Biochemist: The target is a HicB-like antitoxin domain protein, with this sequence: MKLTYPIVLIPFRDGSGGYTVEIPDLPGCVTEGRDLAEALFMAQDAASGWVLTELKDGKPIPTTSNLTEIKPDNPDAMVRIVTLDMDAYATKYGRE

The starting binder is an antibody Fv: VH: EVTLKESGPALVKPTQTLTLTCTFSGFSLRRPSMKVGWIRQPPGKALEWLANIHGIDRKRYNPSLKNRLTISKDTSKNQVVLTMTNMDPVDTATYYCARVLFATFDVWGQGTMVTVSS VL: DIQMTQSPSSLSASVGDRVTITCLASEDISKFLAWYQQKPGKAPKLLIYAASYLQSGVPSRFSGSGSGTDYTLTISSLQPEDFATYYCQQSGPRQVTFGGGTKVEIK

Co-folded model of the target and the binder:
Amino acid sequence: MKLTYPIVLIPFRDGSGGYTVEIPDLPGCVTEGRDLAEALFMAQDAASGWVLTELKDGKPIPTTSNLTEIKPDNPDAMVRIVTLDMDAYATKYGRE
Amino acid sequence: EVTLKESGPALVKPTQTLTLTCTFSGFSLRRPSMKVGWIRQPPGKALEWLANIHGIDRKRYNPSLKNRLTISKDTSKNQVVLTMTNMDPVDTATYYCARVLFATFDVWGQGTMVTVSS
Amino acid sequence: DIQMTQSPSSLSASVGDRVTITCLASEDISKFLAWYQQKPGKAPKLLIYAASYLQSGVPSRFSGSGSGTDYTLTISSLQPEDFATYYCQQSGPRQVTFGGGTKVEIK
Repeated sequence: MKLTYPIVLIPFRDGSGGYTVEIPDLPGCVTEGRDLAEALFMAQDAASGWVLTELKDGKPIPTTSNLTEIKPDNPDAMVRIVTLDMDAYATKYGRE
Repeated sequence: EVTLKESGPALVKPTQTLTLTCTFSGFSLRRPSMKVGWIRQPPGKALEWLANIHGIDRKRYNPSLKNRLTISKDTSKNQVVLTMTNMDPVDTATYYCARVLFATFDVWGQGTMVTVSS
Repeated sequence: DIQMTQSPSSLSASVGDRVTITCLASEDISKFLAWYQQKPGKAPKLLIYAASYLQSGVPSRFSGSGSGTDYTLTISSLQPEDFATYYCQQSGPRQVTFGGGTKVEIK
């Protein structure tokens, strides 16, 4: 099962080059990275973990918003897409 | 069921080094976004964060204590270790380890009381 | 460093009252805020994460709101089991900071 979700990356204000990440379609799913590459990696992992928990609880998986529907409040925010491979993720971490 | 348990000495003398071990089950630090943190609470006082460690072996320390703290992990044993040097009676507290998920401490250990006294 | 100012430090209220507890951050924390309940002799328990999302198993009378620097925990109808100390917590790029706590006493 492959899923895609838009993510919102917000630069840290301390000039370090890191980002906080929110995933609008996944309520409460937040993470961070010390640079863009780490933030994207952590977003994929956090989203996959969030979805895995919902699947284990028998809950519905949120539908994906269109990128044009994502209107971040922060003017410095970036919007990107992460792709989840839930079969691979569940195989690797599903016993946890 | 996710559980965490703190272990270490109940009594430490001033200037000694405290070593605490958090042993956990029901999750693993193999997941990159998973973290374990340490928090302390002096008797009758507020919670104070000490340190976090990521599944990707990234570490963060309370800036006021960072020269006294070292955090490490053994992912295969589901353990995280906190070391705090130069203990003082003001460091007397209950020490908790907790899982960090989505920037919060969603599951806590029962805590272990550490008294620093001669 | 980010400071969290939690108010009030204590309050007394009757069963059924609406209770509001406030946390002010020294800078914008982008809803990276959690609320915890702690009863005497026990570890803290997570109530609210990401400012407004209710942790599984937490009664719906608890809610969180806020953005930027201003955040609020609300108990819509106080129950006898809600006697506890409540803490807010922010998580930022360099550190985690807890508020000073709010002790809620039942009249």

How does it sit on the target?

Structural biologist: Every structure and outcome here comes from computational prediction, with nothing measured in a lab. H: and L: mark the binder's heavy and light chains, target residues have no prefix, and numbering is sequential along each chain.

CDR-H1 lies against the target's helices. H:Arg30 and H:Arg31 reach Tyr93, H:Pro32 rests on Phe41, and H:Ser33 hydrogen-bonds to Asp45. H:Lys35 and H:Arg60 form salt bridges with Glu32, as H:Arg58 does with Glu38. In CDR-H3, H:Phe102 nestles among Cys29, Val30, Ala46 and Trp50, while the light chain covers nearby strands and loops.

Biochemist: What does H: arginine 30 to lysine do in CDR-H1?

Structural biologist: Predicted binding is essentially unchanged. The arginine hydrogen-bonds to the backbone of Lys92 and lies against Tyr93, whereas the shorter lysine only grazes Tyr93. H:Ser33 gains a hydrogen bond to the Ala46 backbone. That bond or the retained positive charge may cushion the loss. The starting design remains our baseline, the best so far.

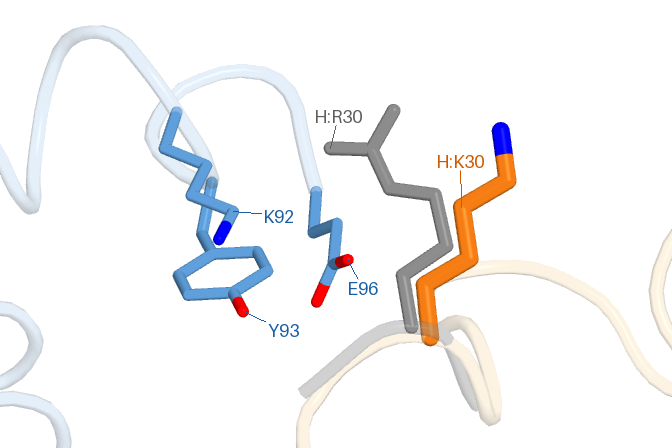
H: arginine 30 to lysine, with the old side chain gray, the new one orange, and target Lys92, Tyr93 and Glu96 blue. These views use one predicted model apiece and draw its polar contacts as dashes; only those that persist from model to model count as bonds in the text.

Biochemist: And H: phenylalanine 27 to leucine, in the same loop?

Structural biologist: That is predicted to diminish binding, so it is dropped. The phenylalanine only brushes Glu96, and leucine makes no lasting target contact. Nearby, H:Ser28 gains a hydrogen bond to Glu96, but H:Arg30 comes away from Tyr93. The ring may support the loop's shape in a way the smaller leucine cannot.

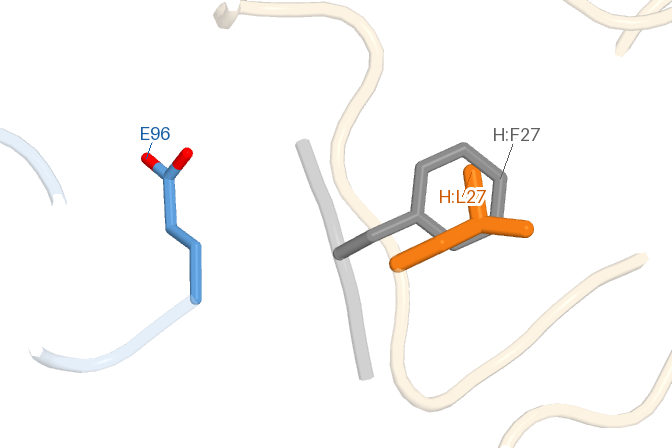
H: phenylalanine 27 to leucine, shown with target Glu96.

Biochemist: What about L: tyrosine 53 to tryptophan, in CDR-L2?

Structural biologist: It leaves predicted binding about the same, and the baseline keeps tyrosine. Tyrosine covers Pro27 and Gly28 in a target loop, while tryptophan retains only Pro27. Either flat ring can lie against a proline, and the larger one seems to add nothing.

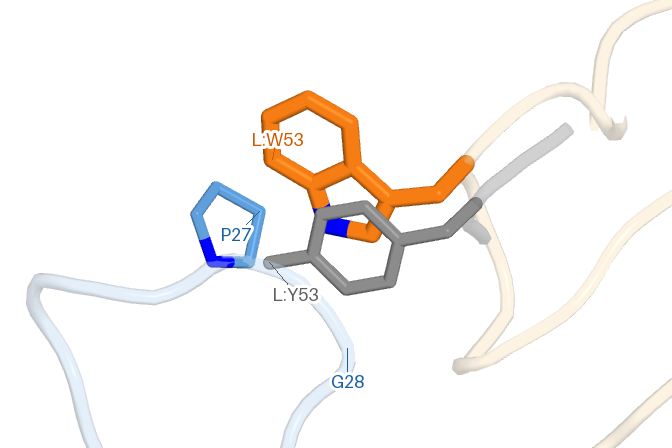
L: tyrosine 53 to tryptophan, beside target Pro27 and Gly28.

Biochemist: Suppose H: phenylalanine 102 to methionine comes with L: tyrosine 49 to tryptophan, in the framework.

Structural biologist: Predicted binding is reduced, and neither replacement is kept. Methionine still reaches Trp50 and picks up Gly28, but gives up Cys29, Val30 and Ala46. L:Trp49 adds Pro27 to the existing Gly28 contact, and L:Arg94 gains a hydrogen bond to Ser16. A flexible chain may fill the hydrophobic patch less well than a ring, though either replacement could be responsible.

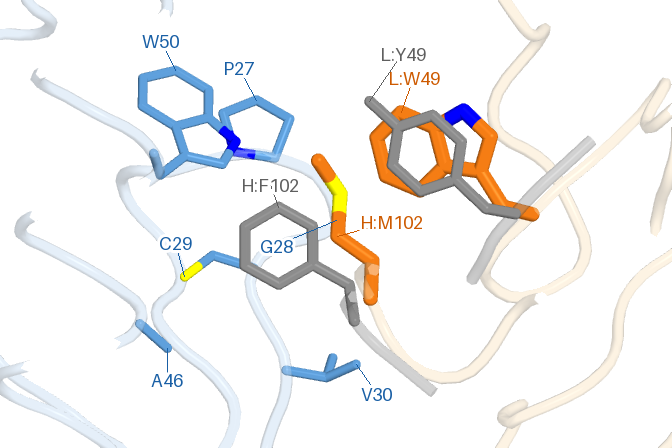
H: phenylalanine 102 to methionine and L: tyrosine 49 to tryptophan, with target Pro27, Gly28, Cys29, Val30, Ala46 and Trp50.

Biochemist: How does H: lysine 35 to arginine fare, at the end of CDR-H1?

Structural biologist: Predicted binding is practically unchanged, so lysine stays. Its salt bridge with Glu32 gives way to glancing contacts with Thr31, Glu32 and Met42. Keeping a charge doesn't guarantee keeping its pairing, and this particular bridge appears dispensable.

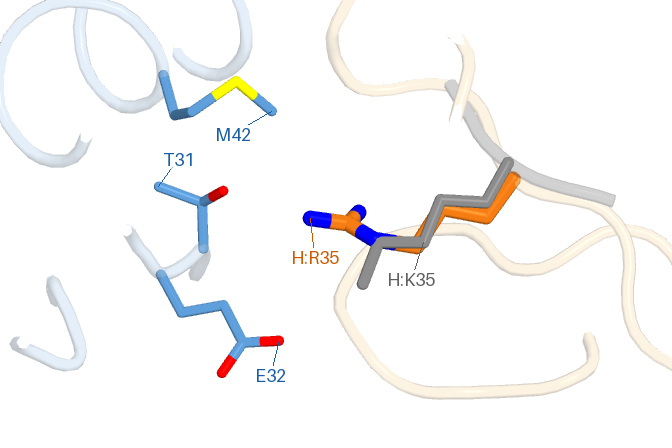
H: lysine 35 to arginine, near target Thr31, Glu32 and Met42.

Biochemist: And H: histidine 54 to asparagine, in CDR-H2?

Structural biologist: Predicted binding is improved, and this mutant becomes the baseline. Histidine skims Glu32 and Met42, and asparagine skims only Met42, so the local contacts don't explain the gain. Elsewhere, H:Ile56 meets Glu38, H:Phe102 trades Cys29 for Thr53, and the light chain loses some packing while L:Asp28 nears the like-charged Asp73. Perhaps the smaller polar side chain lets neighbouring residues settle more comfortably.

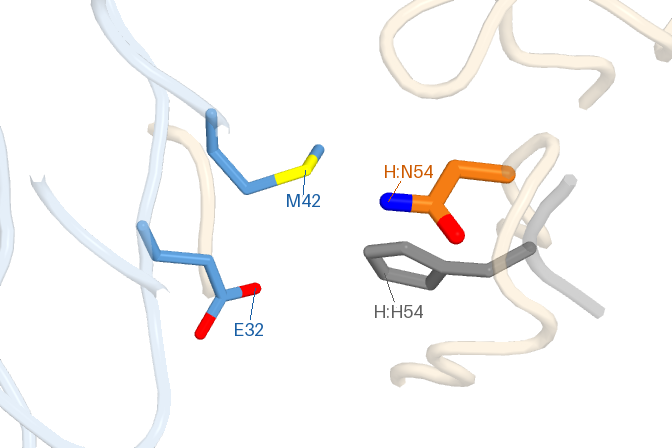
H: histidine 54 to asparagine, with target Glu32 and Met42.

Biochemist: What happens with H: arginine 31 to aspartate plus H: phenylalanine 102 to tyrosine?

Structural biologist: Together they are predicted to diminish binding sharply, and both are discarded. In the baseline, H:Arg31 hydrogen-bonds to Tyr89 and leans on Tyr93, while H:Phe102 meets Trp50 and Thr53. The mutant can't be placed reliably, so its contacts are unknown. Reversing a charge against a largely acidic site could hurt, as could pushing a hydroxyl into a hydrophobic patch.

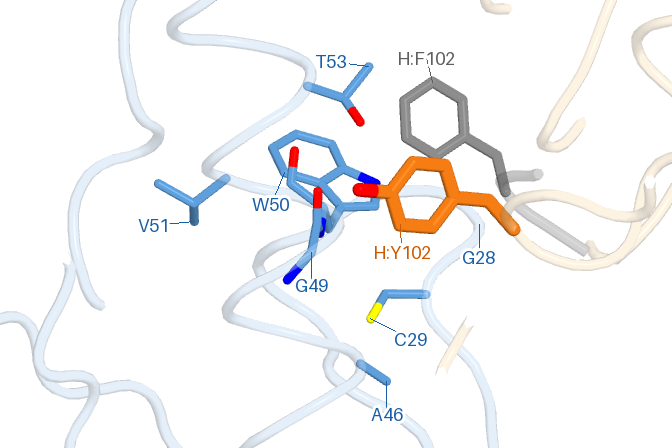
H: phenylalanine 102 to tyrosine, laid onto the baseline's pose, among target residues including Cys29, Ala46, Trp50 and Thr53.

Biochemist: And H: proline 32 to phenylalanine with H: phenylalanine 102 to serine?

Structural biologist: Predicted binding is greatly reduced, so the baseline stands. The proline fits against Phe41, Met42 and Asp45 on a helix, but the mutant has no trustworthy pose to compare. A bulky ring might crowd that helix, and serine would offer little surface to Trp50. The two effects can't be separated here.

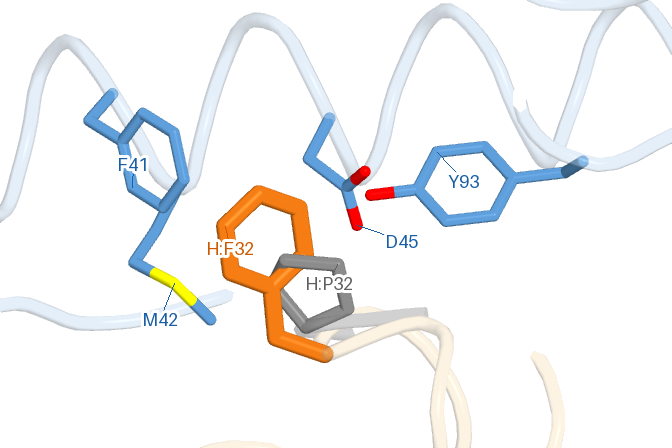
H: proline 32 to phenylalanine, laid onto the baseline's pose, with target Phe41, Met42, Asp45 and Tyr93.

Biochemist: What about H: threonine 104 to serine, in CDR-H3?

Structural biologist: There is no real change in predicted binding, and threonine is retained. Neither side chain holds a contact with the target, which may be why the methyl group matters little. Other contacts reshuffle, with H:Lys35 pairing with Glu32 and H:Phe102 exchanging Thr53 for Cys29.

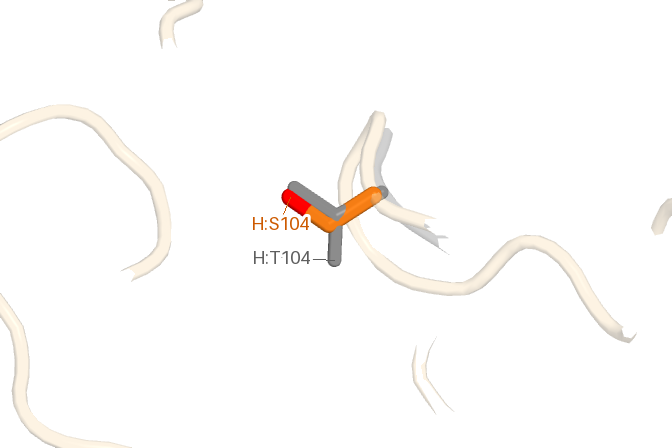
H: threonine 104 to serine, with the old binder laid onto the new pose and no target residue near enough to draw.

Biochemist: How about H: phenylalanine 27 to glutamate?

Structural biologist: This replacement is predicted to diminish binding severely and is not kept. In this baseline the phenylalanine has no stable target contact, and glutamate merely brushes Glu96. Repulsion between those acids may contribute. But uncharged leucine also did worse than phenylalanine, which suggests that the ring matters within the antibody itself.

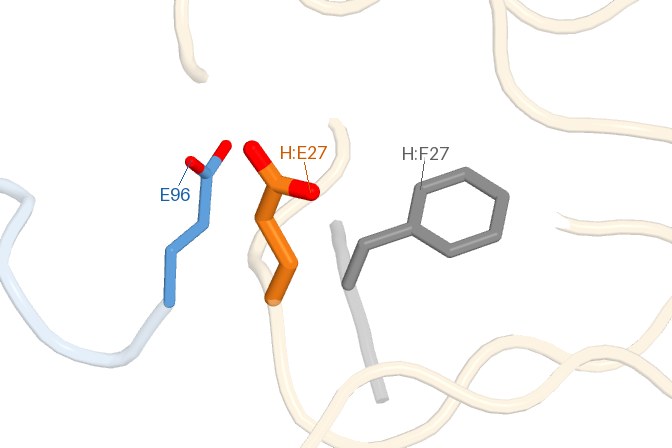
H: phenylalanine 27 to glutamate, shown with target Glu96.

Biochemist: And H: isoleucine 56 to tyrosine, in CDR-H2?

Structural biologist: Predicted binding is strongly reduced, so isoleucine stays. It sits against Glu38 and Met42, whereas tyrosine meets Phe41 and the binder shifts on the target. Some contacts form, but H:Phe102 loses Thr53 and L:Phe32 loses Glu22. The long ring may be too large for its place beside the helix.

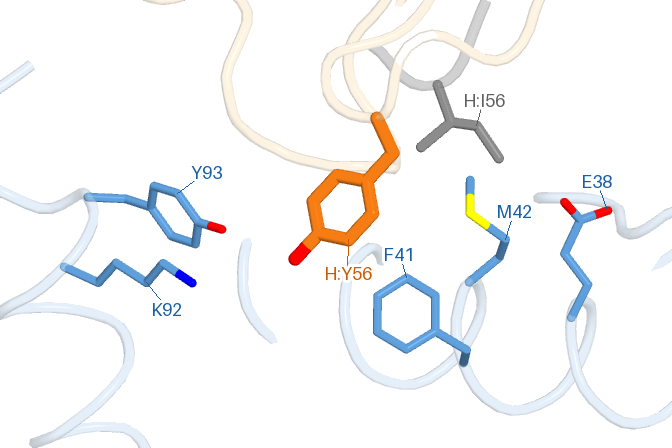
H: isoleucine 56 to tyrosine, with target Glu38, Phe41, Met42, Lys92 and Tyr93.

Biochemist: What comes of H: arginine 30 to phenylalanine together with H: serine 33 to valine?

Structural biologist: The pair is predicted to diminish binding greatly and is set aside. Phenylalanine keeps the Tyr93 contact but cannot make the arginine's salt bridge with Glu96. Valine still touches Ala46 and keeps the backbone hydrogen bond to Asp45, but presses a nonpolar group against that acid where serine offered a hydrogen bond. The pose also moves. Either lost polar interaction could matter.

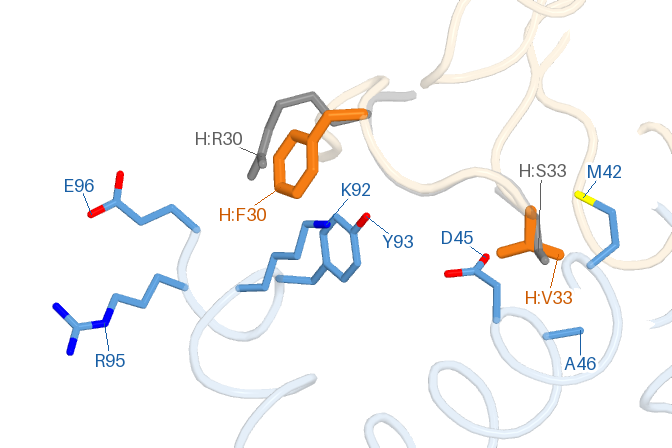
H: serine 33 to valine and H: arginine 30 to phenylalanine, with target residues including Asp45, Ala46, Tyr93 and Glu96.

Biochemist: And H: serine 33 to arginine, alone?

Structural biologist: Predicted binding is drastically reduced, and serine remains. Serine tucks against Ala46 and bonds to Asp45 through both backbone and hydroxyl, while the arginine mutant has no dependable pose. Although its charge complements Asp45, arginine probably doesn't fit so close to the helix. The valine mutant is also consistent with a need for something small and polar.

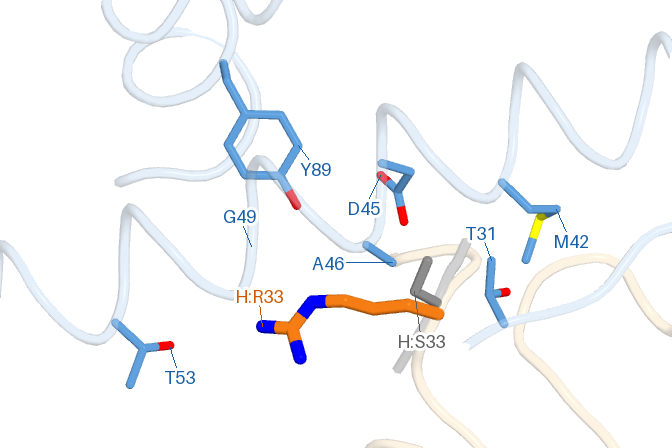
H: serine 33 to arginine, among target residues including Met42, Asp45, Ala46 and Gly49.

Biochemist: What about H: serine 28 to arginine with H: alanine 103 to leucine?

Structural biologist: They are predicted to boost binding, and both join the baseline. In CDR-H3, alanine only grazes Gly28 and Val30, while leucine lies along Val30, Thr31 and Glu32 on a target strand. In CDR-H1, arginine rests against Glu96, which serine scarcely reaches. The pose shifts, H:Arg30 hydrogen-bonds to the Lys92 backbone, H:Lys35 pairs with Glu32, and H:Ile56 moves from Glu38 and Met42 to Phe41. Leucine plausibly fills spare space and arginine suits an acidic neighbour, but neither can be credited alone.

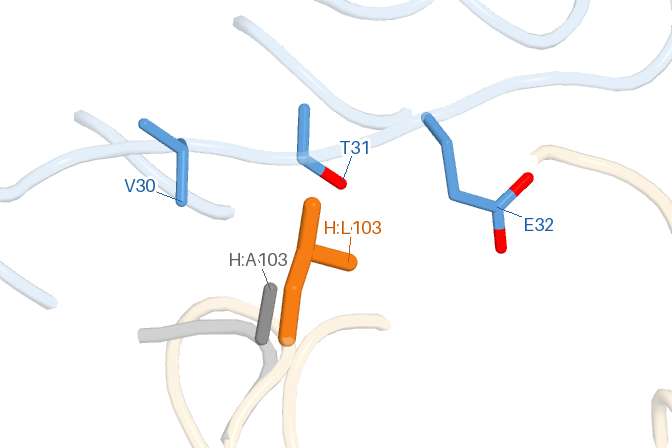
H: alanine 103 to leucine, with the old binder laid onto the new pose, beside target Val30, Thr31 and Glu32.

Biochemist: And H: arginine 60 to lysine, in CDR-H2, with H: phenylalanine 102 to tryptophan?

Structural biologist: Predicted binding is roughly unchanged, so the baseline holds. Lysine keeps the Glu32 salt bridge and loses the one with Glu38. It also leaves the like-charged Arg34, though H:Arg58 now approaches that residue. Tryptophan preserves the Cys29 and Trp50 contacts and adds Ala46, against which H:Ser33 no longer rests. Both replacements may be tolerated, or their effects may cancel.

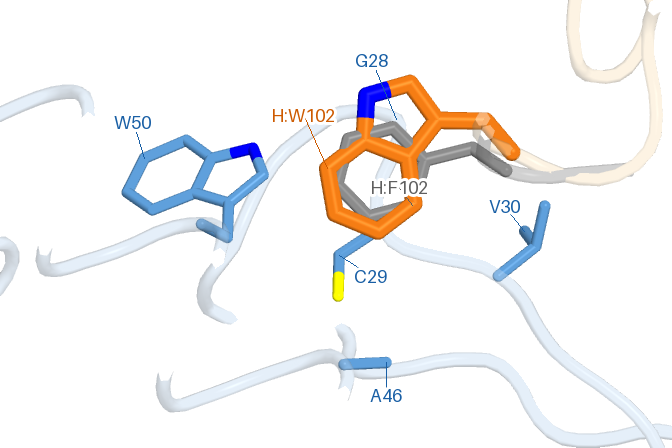
H: phenylalanine 102 to tryptophan, with target Gly28, Cys29, Val30, Ala46 and Trp50.

Biochemist: Which design ranks highest overall?

Structural biologist: The one carrying H: histidine 54 to asparagine, H: serine 28 to arginine and H: alanine 103 to leucine. Its predicted binding is greatly improved over the start, and its interface is modelled with confidence. Its sequence is: VH: EVTLKESGPALVKPTQTLTLTCTFSGFRLRRPSMKVGWIRQPPGKALEWLANINGIDRKRYNPSLKNRLTISKDTSKNQVVLTMTNMDPVDTATYYCARVLFLTFDVWGQGTMVTVSS VL: DIQMTQSPSSLSASVGDRVTITCLASEDISKFLAWYQQKPGKAPKLLIYAASYLQSGVPSRFSGSGSGTDYTLTISSLQPEDFATYYCQQSGPRQVTFGGGTKVEIK

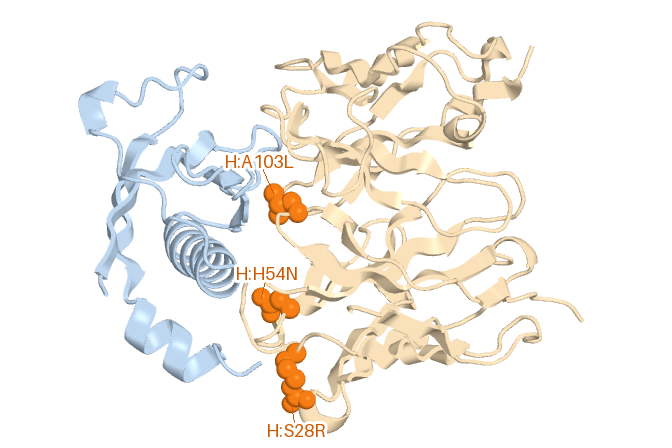
The whole final complex, with the target pale blue, the binder pale orange and side chains that differ from the start as orange spheres.

Biochemist: So what does this target want from a binder?

Structural biologist: The predictions favor a hydrophobic CDR-H3, with a large, mostly nonpolar ring like H:Phe102 against Cys29 and Trp50, and H:Leu103 along the neighbouring strand. They also favor positive side chains facing the target's acids, with H:Arg28 and H:Arg30 near Glu96, and H:Arg58 and H:Arg60 around Glu38 and Glu32. These preferences rest on modelled contacts and mostly on paired replacements. H:Arg31 lies against Tyr89 and Tyr93, and light-chain aromatics, especially L:Phe32, cover the adjoining strands and loop.

Beside the helix bearing Asp45, the predictions favor compact residues: H:Pro32, the hydrogen-bonding H:Ser33, H:Asn54 and H:Ile56. They also favor keeping H:Phe27, probably as a support for its loop. They disfavor bulky side chains in place of H:Ser33 or H:Ile56 and, less certainly, removing positive charge from CDR-H1 or making H:Phe102 smaller or more polar.